The target is a WYL domain-containing protein from Alphaproteobacteria.

Target sequence: MLTTITNAIATQSRLSISYDPGMRIIEPHAIGYSKDGNILIRAYQTEGVSASGEHENWKLFRLDRLIVANDNGQHFDGPRPDYKKGDKAMKGGIIAEL

Starting antibody Fv, numbered sequentially along each chain: VH: QVQLQESGAGLVKPSETLSLTCGVAGGSISGYWWSWIRQPPGKGLEWIGEINHDGTTFYNPSLKSRVTISVDTSKSQFSLKLSSVTAADTAVYYCARTAQLLGSGPTLDYWGQGTLVTVSS VL: DIQMTQSPSILSASVGDRVTITCRASQSLFGLLAWYQQKPGKAPTLVIYDASTLQSGVPSRFSGTESGTEFTLTISSLQPDDFATYYCQQTLSRIMTFGQGTKLEIK

Predicted starting complex, target first:
């Protein structure tokens, strides 16, 4: 699963993920360690469920809460306009980023 | 070649503070994380914690209340303080560099030779 | 709190043997596991990272695999230099933990 996410960042590929409460389509932008030592994924959600009701927006996912991640053959053109390198949520070190 | 060397007192009295310094030669302290690991005689490895060059730390929860790791980039050193020691803290103490390759997890790729610290009256 | 359990604690083997050391995690690690070798009186050295990637300079007789929460280190033809203690380490959390070690002894 980690390799799937890091490859998707490198190739700018969309992922279909299972993340409570259901399925989502995301554009992964960064993956790294939080200040608490957990691995987080910064991604823009384009489709799917949302616990917050925001079905298209920036999201921060925990790797250990992902059930499934699949490359669906779709790509995105580049970082979304609000994206910034050096994600401040990833104080424990960045694994990969756009 | 990066080289790490532990230094400090080899004998510490119970209830006092264990204090070690790791000198880093042949490379930069910036851009890496720096770990302390210990090994009681005849026992396994225990990760104590680590520090980034900017002062961000992670500590083993079982030791967190007694541990302070610090870095001095001007001296190319980082240090360990472990307070309120008992005989259970007798161990070989290692310092190590934590490296992270792009797309990979962290690794302890360079280690010091280790120094024995004995806690005894 | 990610617990790492190694088995066996002690493994006796002869030069030329194929040996397998096992590490089990209390949860999925997503391949974030490293293996270290430690010879008596020496610091550990990195053997494998990310479950299966050999560190530079490590002989090709070493290999690592992941299946679910089980990780294996295999030495395909044991050499005299390979008698050592081996530790796994999880790196899923930045608060890292080691397994308790496996001592590989000459039979």
């Amino acid at each position: 699963m980690l390799t799937t996410i890091t490859n998707a960042i490198a190739t700018q590929s969309r992922l279909s993920i299972s993340y409570d409460p259901g399925m989502r389509i995301i554009e992964p932008h960064a993956i790294g360690y939080s200040k608490d030592g957990n691995i987080l994924i910064r991604a823009y959600q384009t489709e799917g469920v949302s616990a917050s009701g925001e079905h298209e927006n920036w999201k921060l996912f925990r790797l250990d809460r992902l059930i499934v991640a699949n490359d669906n053959g779709q790509h995105f053109d580049g970082p979304r306009p609000d994206y910034k390198k050096g994600d401040k949520a990833m104080k424990g070190g960045i694994i990969a980023e756009l | 070649q990066v080289q790490l060397q532990e230094s400090g007192a080899g004998l510490v009295k119970p209830s006092e503070t264990l204090s070690l310094t790791c000198g880093v030669a042949g490379g930069s302290i910036s851009g890496y994380w720096w770990s302390w690991i210990r090994q009681p005689p005849g026992k396994g490895l225990e990760w104590i914690g680590e520090i980034n060059h900017d002062g961000t730390t992670f500590y083993n929860p079982s030791l967190k209340s007694r541990v302070t790791i610090s870095v001095d980039t001007s001296k190319s050193q980082f240090s360990l303080k472990l307070s309120s020691v008992t005989a259970a803290d007798t161990a070989v103490y290692y310092c190590a560099r934590t490296a992270q390759l792009l797309g990979s997890g962290p690794t302890l790729d360079y280690w010091g030779q280790g120094t024995l610290v004995t806690v005894s009256s | 709190d990610i617990q790492m359990t190694q088995s066996p604690s002690i493994l006796s083997a002869s030069v030329g043997d194929r040996v397998t050391i096992t590490c089990r995690a209390s949860q999925s690690l997503f391949g974030l596991l490293a293996w270290y070798q430690q010879k008596p009186g020496k610091a550990p050295t990195l053997v494998i990272y990310d479950a299966s990637t050999l560190q530079s300079g490590v002989p090709s007789r070493f290999s690592g695999t992941e299946s679910g929460t089980e990780f294996t280190l295999t030495i395909s033809s044991l050499q005299p230099d390979d008698f050592a203690t081996y530790y796994c380490q999880q790196t899923l959390s930045r608060i890292m933990t080691f397994g308790q070690g496996t001592k590989l002894e000459i039979k």

Every structure and binding outcome here is computed, not measured.

## Mutant 1: both CDR3 loops

VH Q100F + VH L102W + VL L92F is a better predicted binder than the starting design. The original residues only graze the target. Now VH F100 packs against target Y33, G93 and I95, while VH W102 reaches target I9, A10 and A96 and hydrogen-bonds to the E97 backbone. VL F92 meets target I39, and its backbone bonds to target Y33.

Larger aromatic rings plausibly cover this mostly nonpolar surface better, though no edit can be credited alone. In exchange, VL F30 leaves target D64 and VL R94 loses its backbone bond to target G37. All three edits are carried forward.

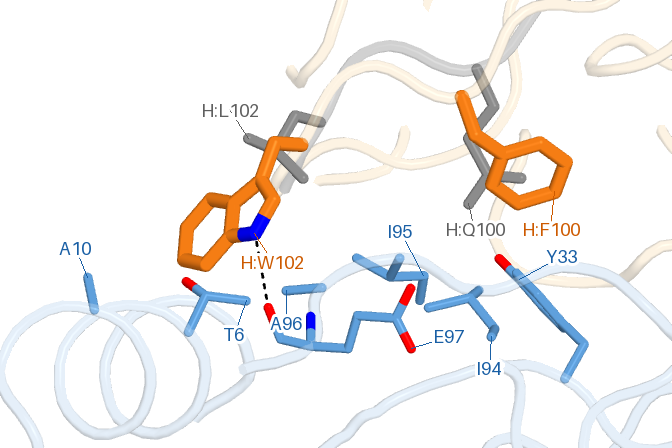
VH L102W and VH Q100F near target A10, Y33, I95, A96 and E97, with old side chains gray, new ones orange and target residues blue. Dashes in these pictures mark polar contacts in a single prediction; the description keeps to bonds found in a majority of the models.

## Mutant 2: VH 33 and 103

VH W33S + VH G103R scores far below the best design so far. Serine gives up the tryptophan's packing on target K91 and G92. Arginine reaches target T6 and N7, but the glycine's backbone hydrogen bond to target I95 disappears, and VH W102 leaves target I9 and A10. The new contacts apparently cannot repay these losses.

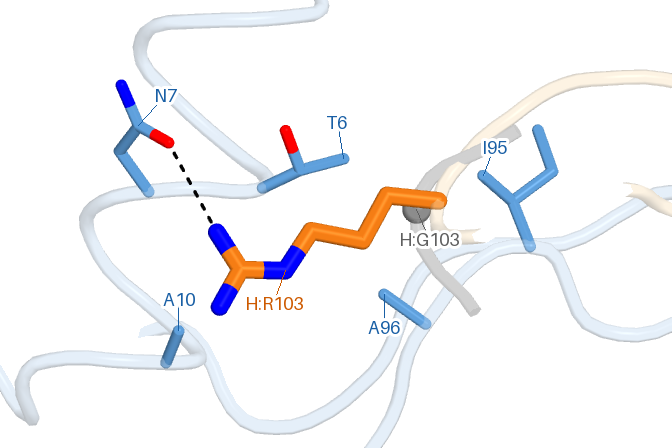
VH G103R with target T6, N7, A10, I95 and A96.

## Mutant 3: VH 102 and VL 94

By the model, VH W102K + VL R94Y is far less likely to bind. No reliable pose emerges, so only the old contacts offer clues. Lysine puts a charge where tryptophan covered nonpolar target I9, A10 and A96, and tyrosine may not reproduce the arginine's hydrogen bond to the target G92 backbone.

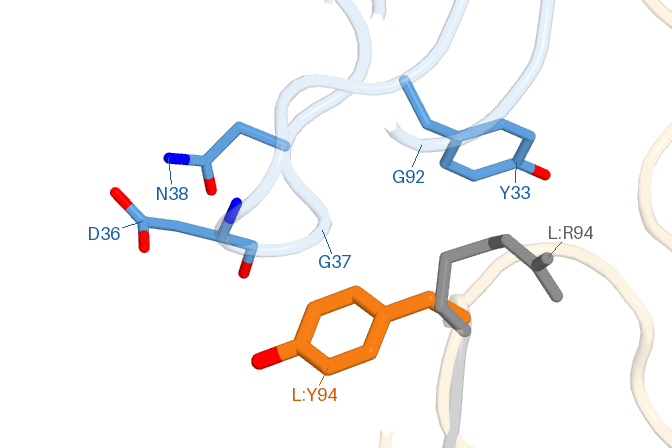
VL R94Y laid onto the earlier pose, near target Y33, G37 and G92.

## Mutant 4: histidine at VH 102

VH W102H is computed to be unfavorable. Histidine holds no steady contact, and neighboring VH G103 loses its backbone bond to target I95. The smaller, more polar ring probably cannot bridge the target's helix at I9 and strand at A96 as tryptophan does.

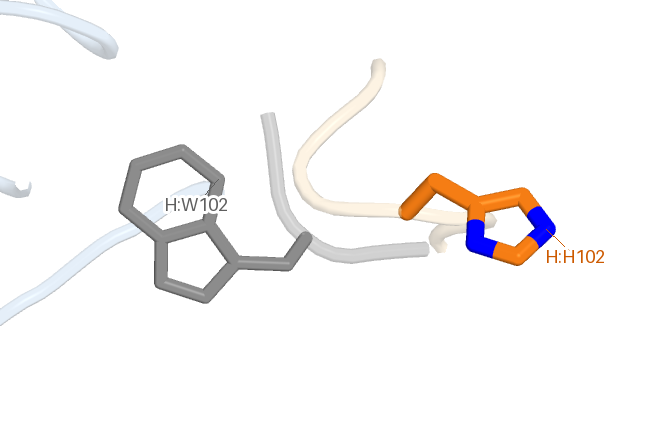
VH W102H, with the old binder laid onto the new pose and no target residue close enough to draw.

## Mutant 5: glutamine at VH 58

VH F58Q alone makes a much poorer predicted binder. Phenylalanine lay against target K35, G37 and G92, whereas the mutant cannot be placed with confidence. Glycines leave the backbone exposed, and a flat ring likely covers it better than a flexible amide.

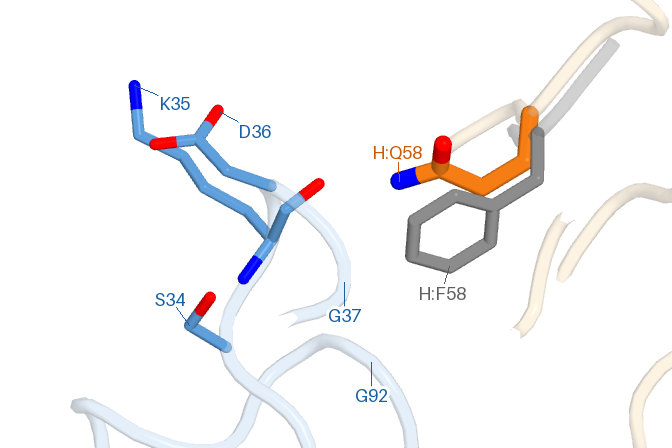
VH F58Q laid onto the earlier pose, near target K35, G37 and G92.

## Mutant 6: methionine at VH 102

With VH W102M, the design scores far below the best design so far. Methionine keeps neither the packing on target I9, A10 and A96 nor the bond to the E97 backbone. Hydrophobicity alone seems insufficient, since tryptophan also supplies a broad, rigid face and an NH donor.

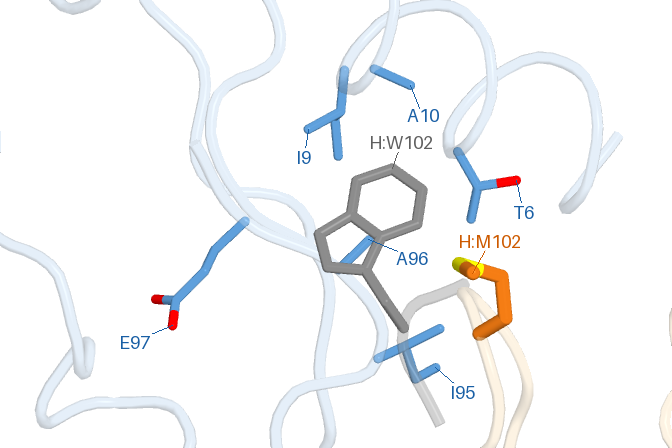
VH W102M with target I9, A10, A96 and E97.

## Mutant 7: VH 56, 100 and 102

VH T56I + VH F100L + VH W102L is less likely to bind, by the model. VH L100 retains only target G93, and VH L102 only target A96, while VH 56 still just brushes target K91. VL F30 regains target D64, but the leucines' shorter reach probably matters more.

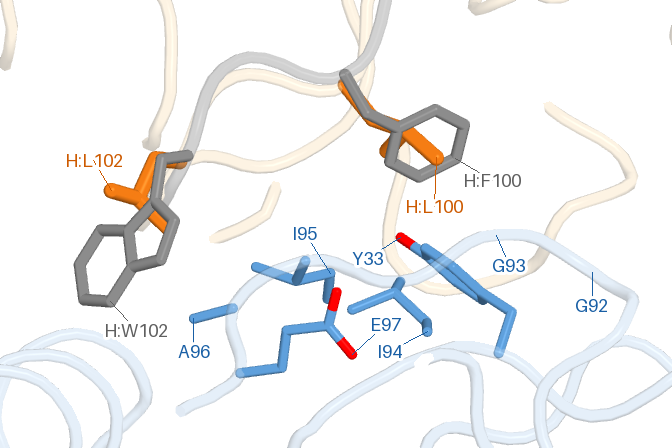
VH F100L and VH W102L with target Y33, G93, I95 and A96.

## Mutant 8: CDR-H3 and VL 32

VH F100L + VH L101V + VL L32E is computed to be strongly unfavorable. Leucine at VH 100 again loses target Y33 and I95, and VH 101 stays peripheral. VL E32 still lies against target L2, a likely poor match between charge and hydrocarbon. Elsewhere, VH W102 loses target I9 and VL T91 its backbone bond to target Y33, so the cost may be shared.

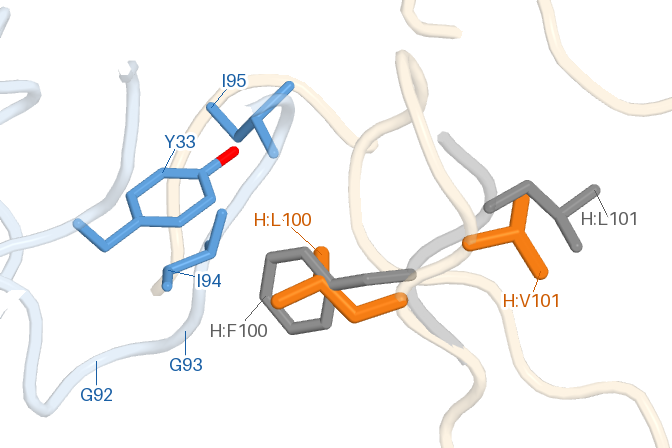
VH F100L and VH L101V with target Y33, G93 and I95.

## Mutant 9: VH 33, 58 and 100

A much poorer predicted binder results from VH W33K + VH F58H + VH F100M. The model finds no dependable pose. All three replaced rings packed on the target's K91–G93 loop, so losing that cover is a plausible cause, though their shares cannot be separated.

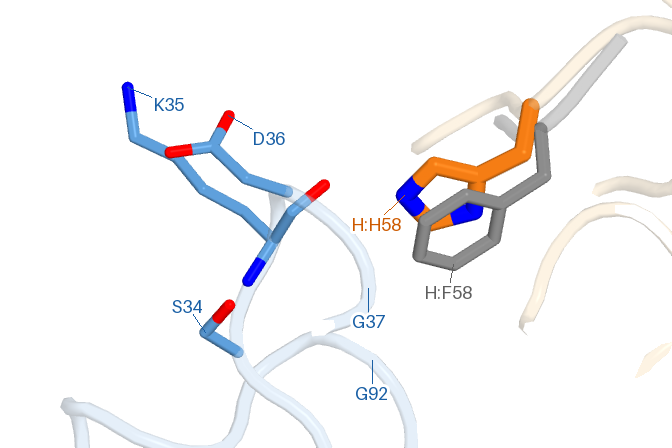
VH F58H laid onto the earlier pose, near target K35, G37 and G92.

## Mutant 10: VH 58, 103 and 104

VH F58Y + VH G103Y + VH S104T is far less likely to bind, by the model. Its placement is too uncertain to read contacts from. The added hydroxyl at VH 58 may fit poorly near target G37 and G92, or the bulkier residues at VH 103 and 104 may disturb backbone pairing with target I95.

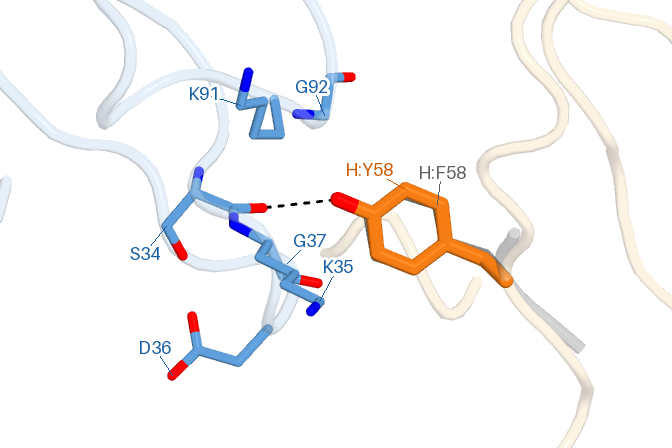
VH F58Y with target K35, G37, K91 and G92.

## Mutant 11: threonine at VH 33

VH W33T scores below the best design so far. Packing on target K91 and G92 vanishes, although VH N52 picks up a hydrogen bond to the target K91 backbone. VH F58 also loses target G37, VH F100 loses target I95, and VL F92 loses its bond to target Y33. The tryptophan may therefore help seat the wider interface.

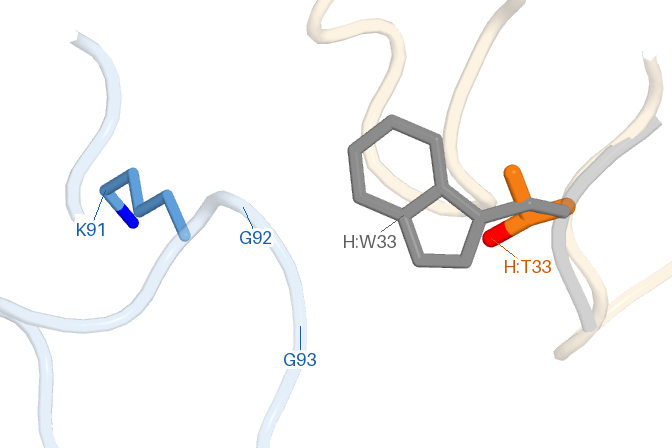
VH W33T with target K91, G92 and G93.

## Mutant 12: glutamate at VH 101

VH L101E is computed to be favorable and is carried forward. Like leucine, glutamate only skims target I95. VL F30 recovers target D64, while VL F92 loses its backbone bond to target Y33. These contacts do not clearly explain the gain; a charged side chain may simply suit a position that the target hardly covers.

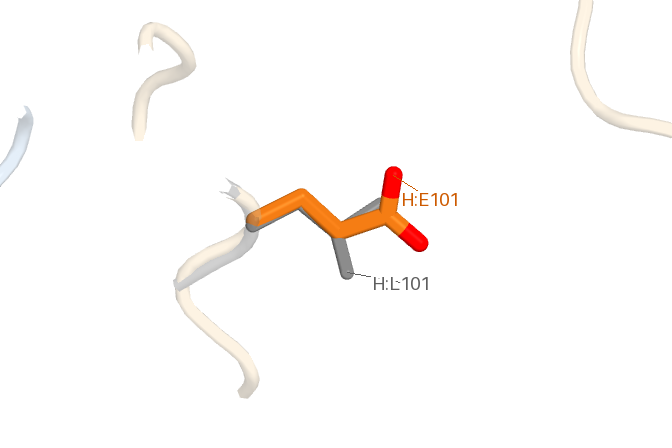
VH L101E, with no target residue close enough to draw.

## Mutant 13: isoleucine at VH 104

VH S104I gives a much poorer predicted binder. Either residue makes only glancing contact with target I95, but VH F100 now loses that residue, and VH W102 loses target I9 and its bond to target E97. The β-branched side chain may distort the loop that positions both rings.

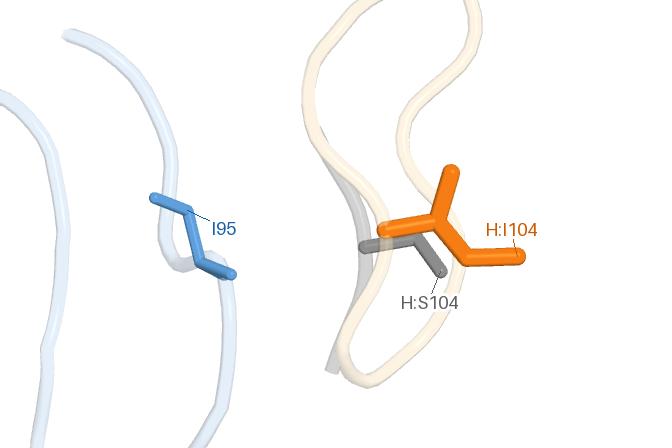
VH S104I beside target I95.

## Mutant 14: isoleucine at VH 56

VH T56I scores about level with the best design so far and is not kept. Both residues scarcely reach target K91. This neutrality suggests that the leucines caused the decline in mutant 7.

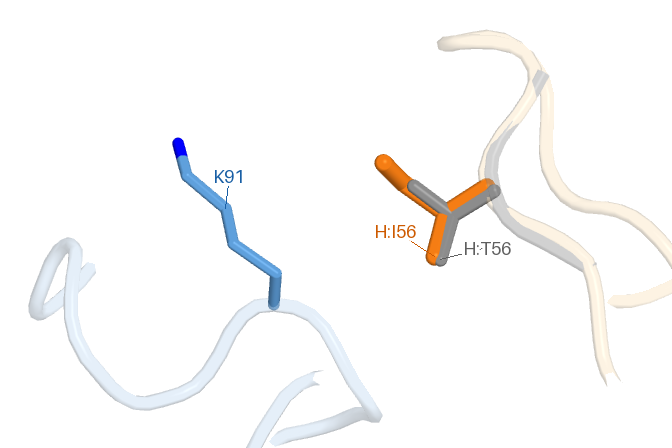
VH T56I beside target K91.

## Mutant 15: VH 104 and VL 53

VH S104H + VL T53N is more likely to bind, by the model, and both edits are kept. VH 104 still only grazes target I95, and VL 53 has no stable contact before or after. The contacts explain neither the gain nor which edit supplies it. Histidine is large but not β-branched, so the trouble with isoleucine at VH 104 may be shape more than size.

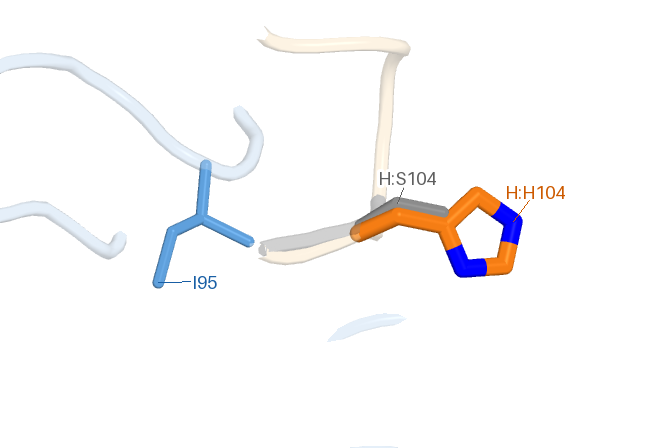
VH S104H beside target I95.

## Mutant 16: VH 33, 58 and 101

VH W33T + VH F58S + VH E101M is computed to be strongly unfavorable. VH T33 lets go of target K91 and G92, VH S58 keeps only a trace of contact with target K35, and VH F100 loses target I95. VH M101 stays marginal but undoes a favorable edit. New contacts from VH N52 to target K91 and VL R94 to target G92 apparently cannot replace the rings.

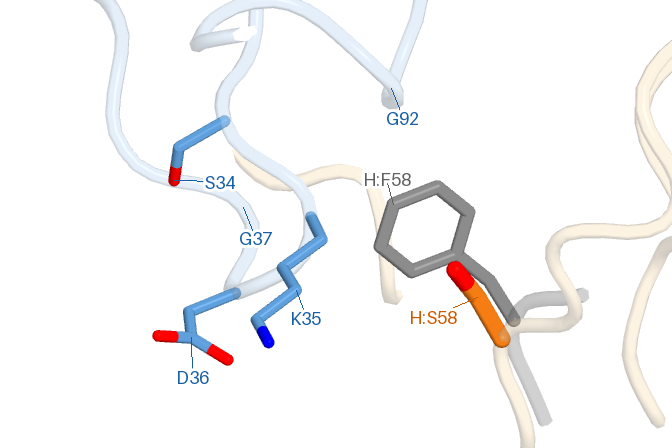
VH F58S with target K35, G37 and G92.

## Mutant 17: VH 105 and CDR-L3

VH G105T + VL F92I + VL R94G scores far below the best design so far. No trustworthy pose is found. The edits remove the ring on target I39 and the arginine that engaged target Y33, G37 and G92, and threonine may restrict the VH loop. Any of these could contribute.

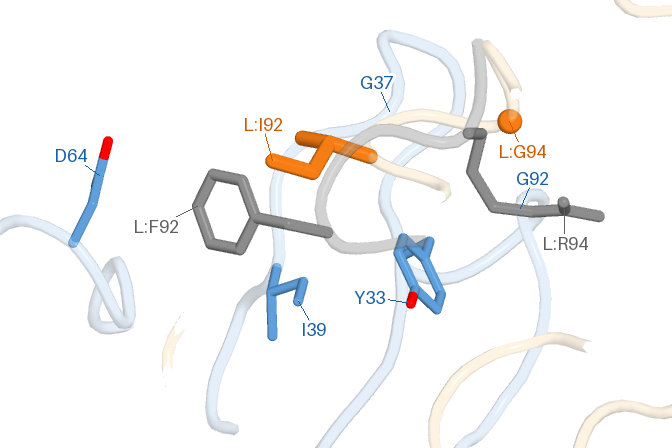
VL F92I and VL R94G laid onto the earlier pose, near target Y33, G37, I39 and G92.

## The resulting design

The best design overall is mutant 15, carrying VH Q100F + L101E + W at position 102 (L102W) + S104H and VL T53N + L92F. It scores far above the start, and its interface is predicted with confidence.

Final sequence: VH: QVQLQESGAGLVKPSETLSLTCGVAGGSISGYWWSWIRQPPGKGLEWIGEINHDGTTFYNPSLKSRVTISVDTSKSQFSLKLSSVTAADTAVYYCARTAFEWGHGPTLDYWGQGTLVTVSS VL: DIQMTQSPSILSASVGDRVTITCRASQSLFGLLAWYQQKPGKAPTLVIYDASNLQSGVPSRFSGTESGTEFTLTISSLQPDDFATYYCQQTFSRIMTFGQGTKLEIK

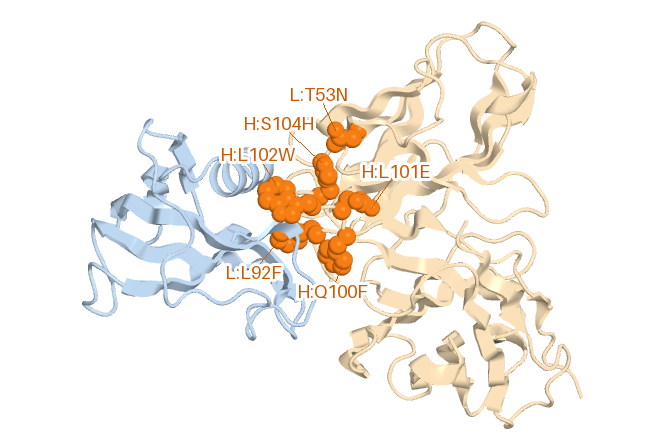
The whole final complex, with the target pale blue, the binder pale orange and side chains that differ from the start as orange spheres.

## What this target wants

The predictions favor broad aromatic side chains over the target's K91–E97 stretch and the surfaces beside it. Single edits support VH W33 on target K91 and G92, VH F58 on target K35, G37 and G92, and VH W102 across target I9, A10, A96 and E97. VH F100 and VL F92 fit this pattern, but their evidence comes only from combined edits.

The favored model also keeps VH G103 paired with the target I95 backbone, VL R94 bonded to target G92, and nonpolar VL L32 on target L2, none of them changed alone. VH P106 and VL T91 on target Y33, and VL F30 on target M1, L63 and D64, remain untested.

At the margins, the predictions favor glutamate at VH 101 and the pair VH H104 and VL N53, and are indifferent between threonine and isoleucine at VH 56. They argue against trading the interface rings for smaller or flexible side chains, against isoleucine at VH 104 and, more tentatively, against bulk at VH 103.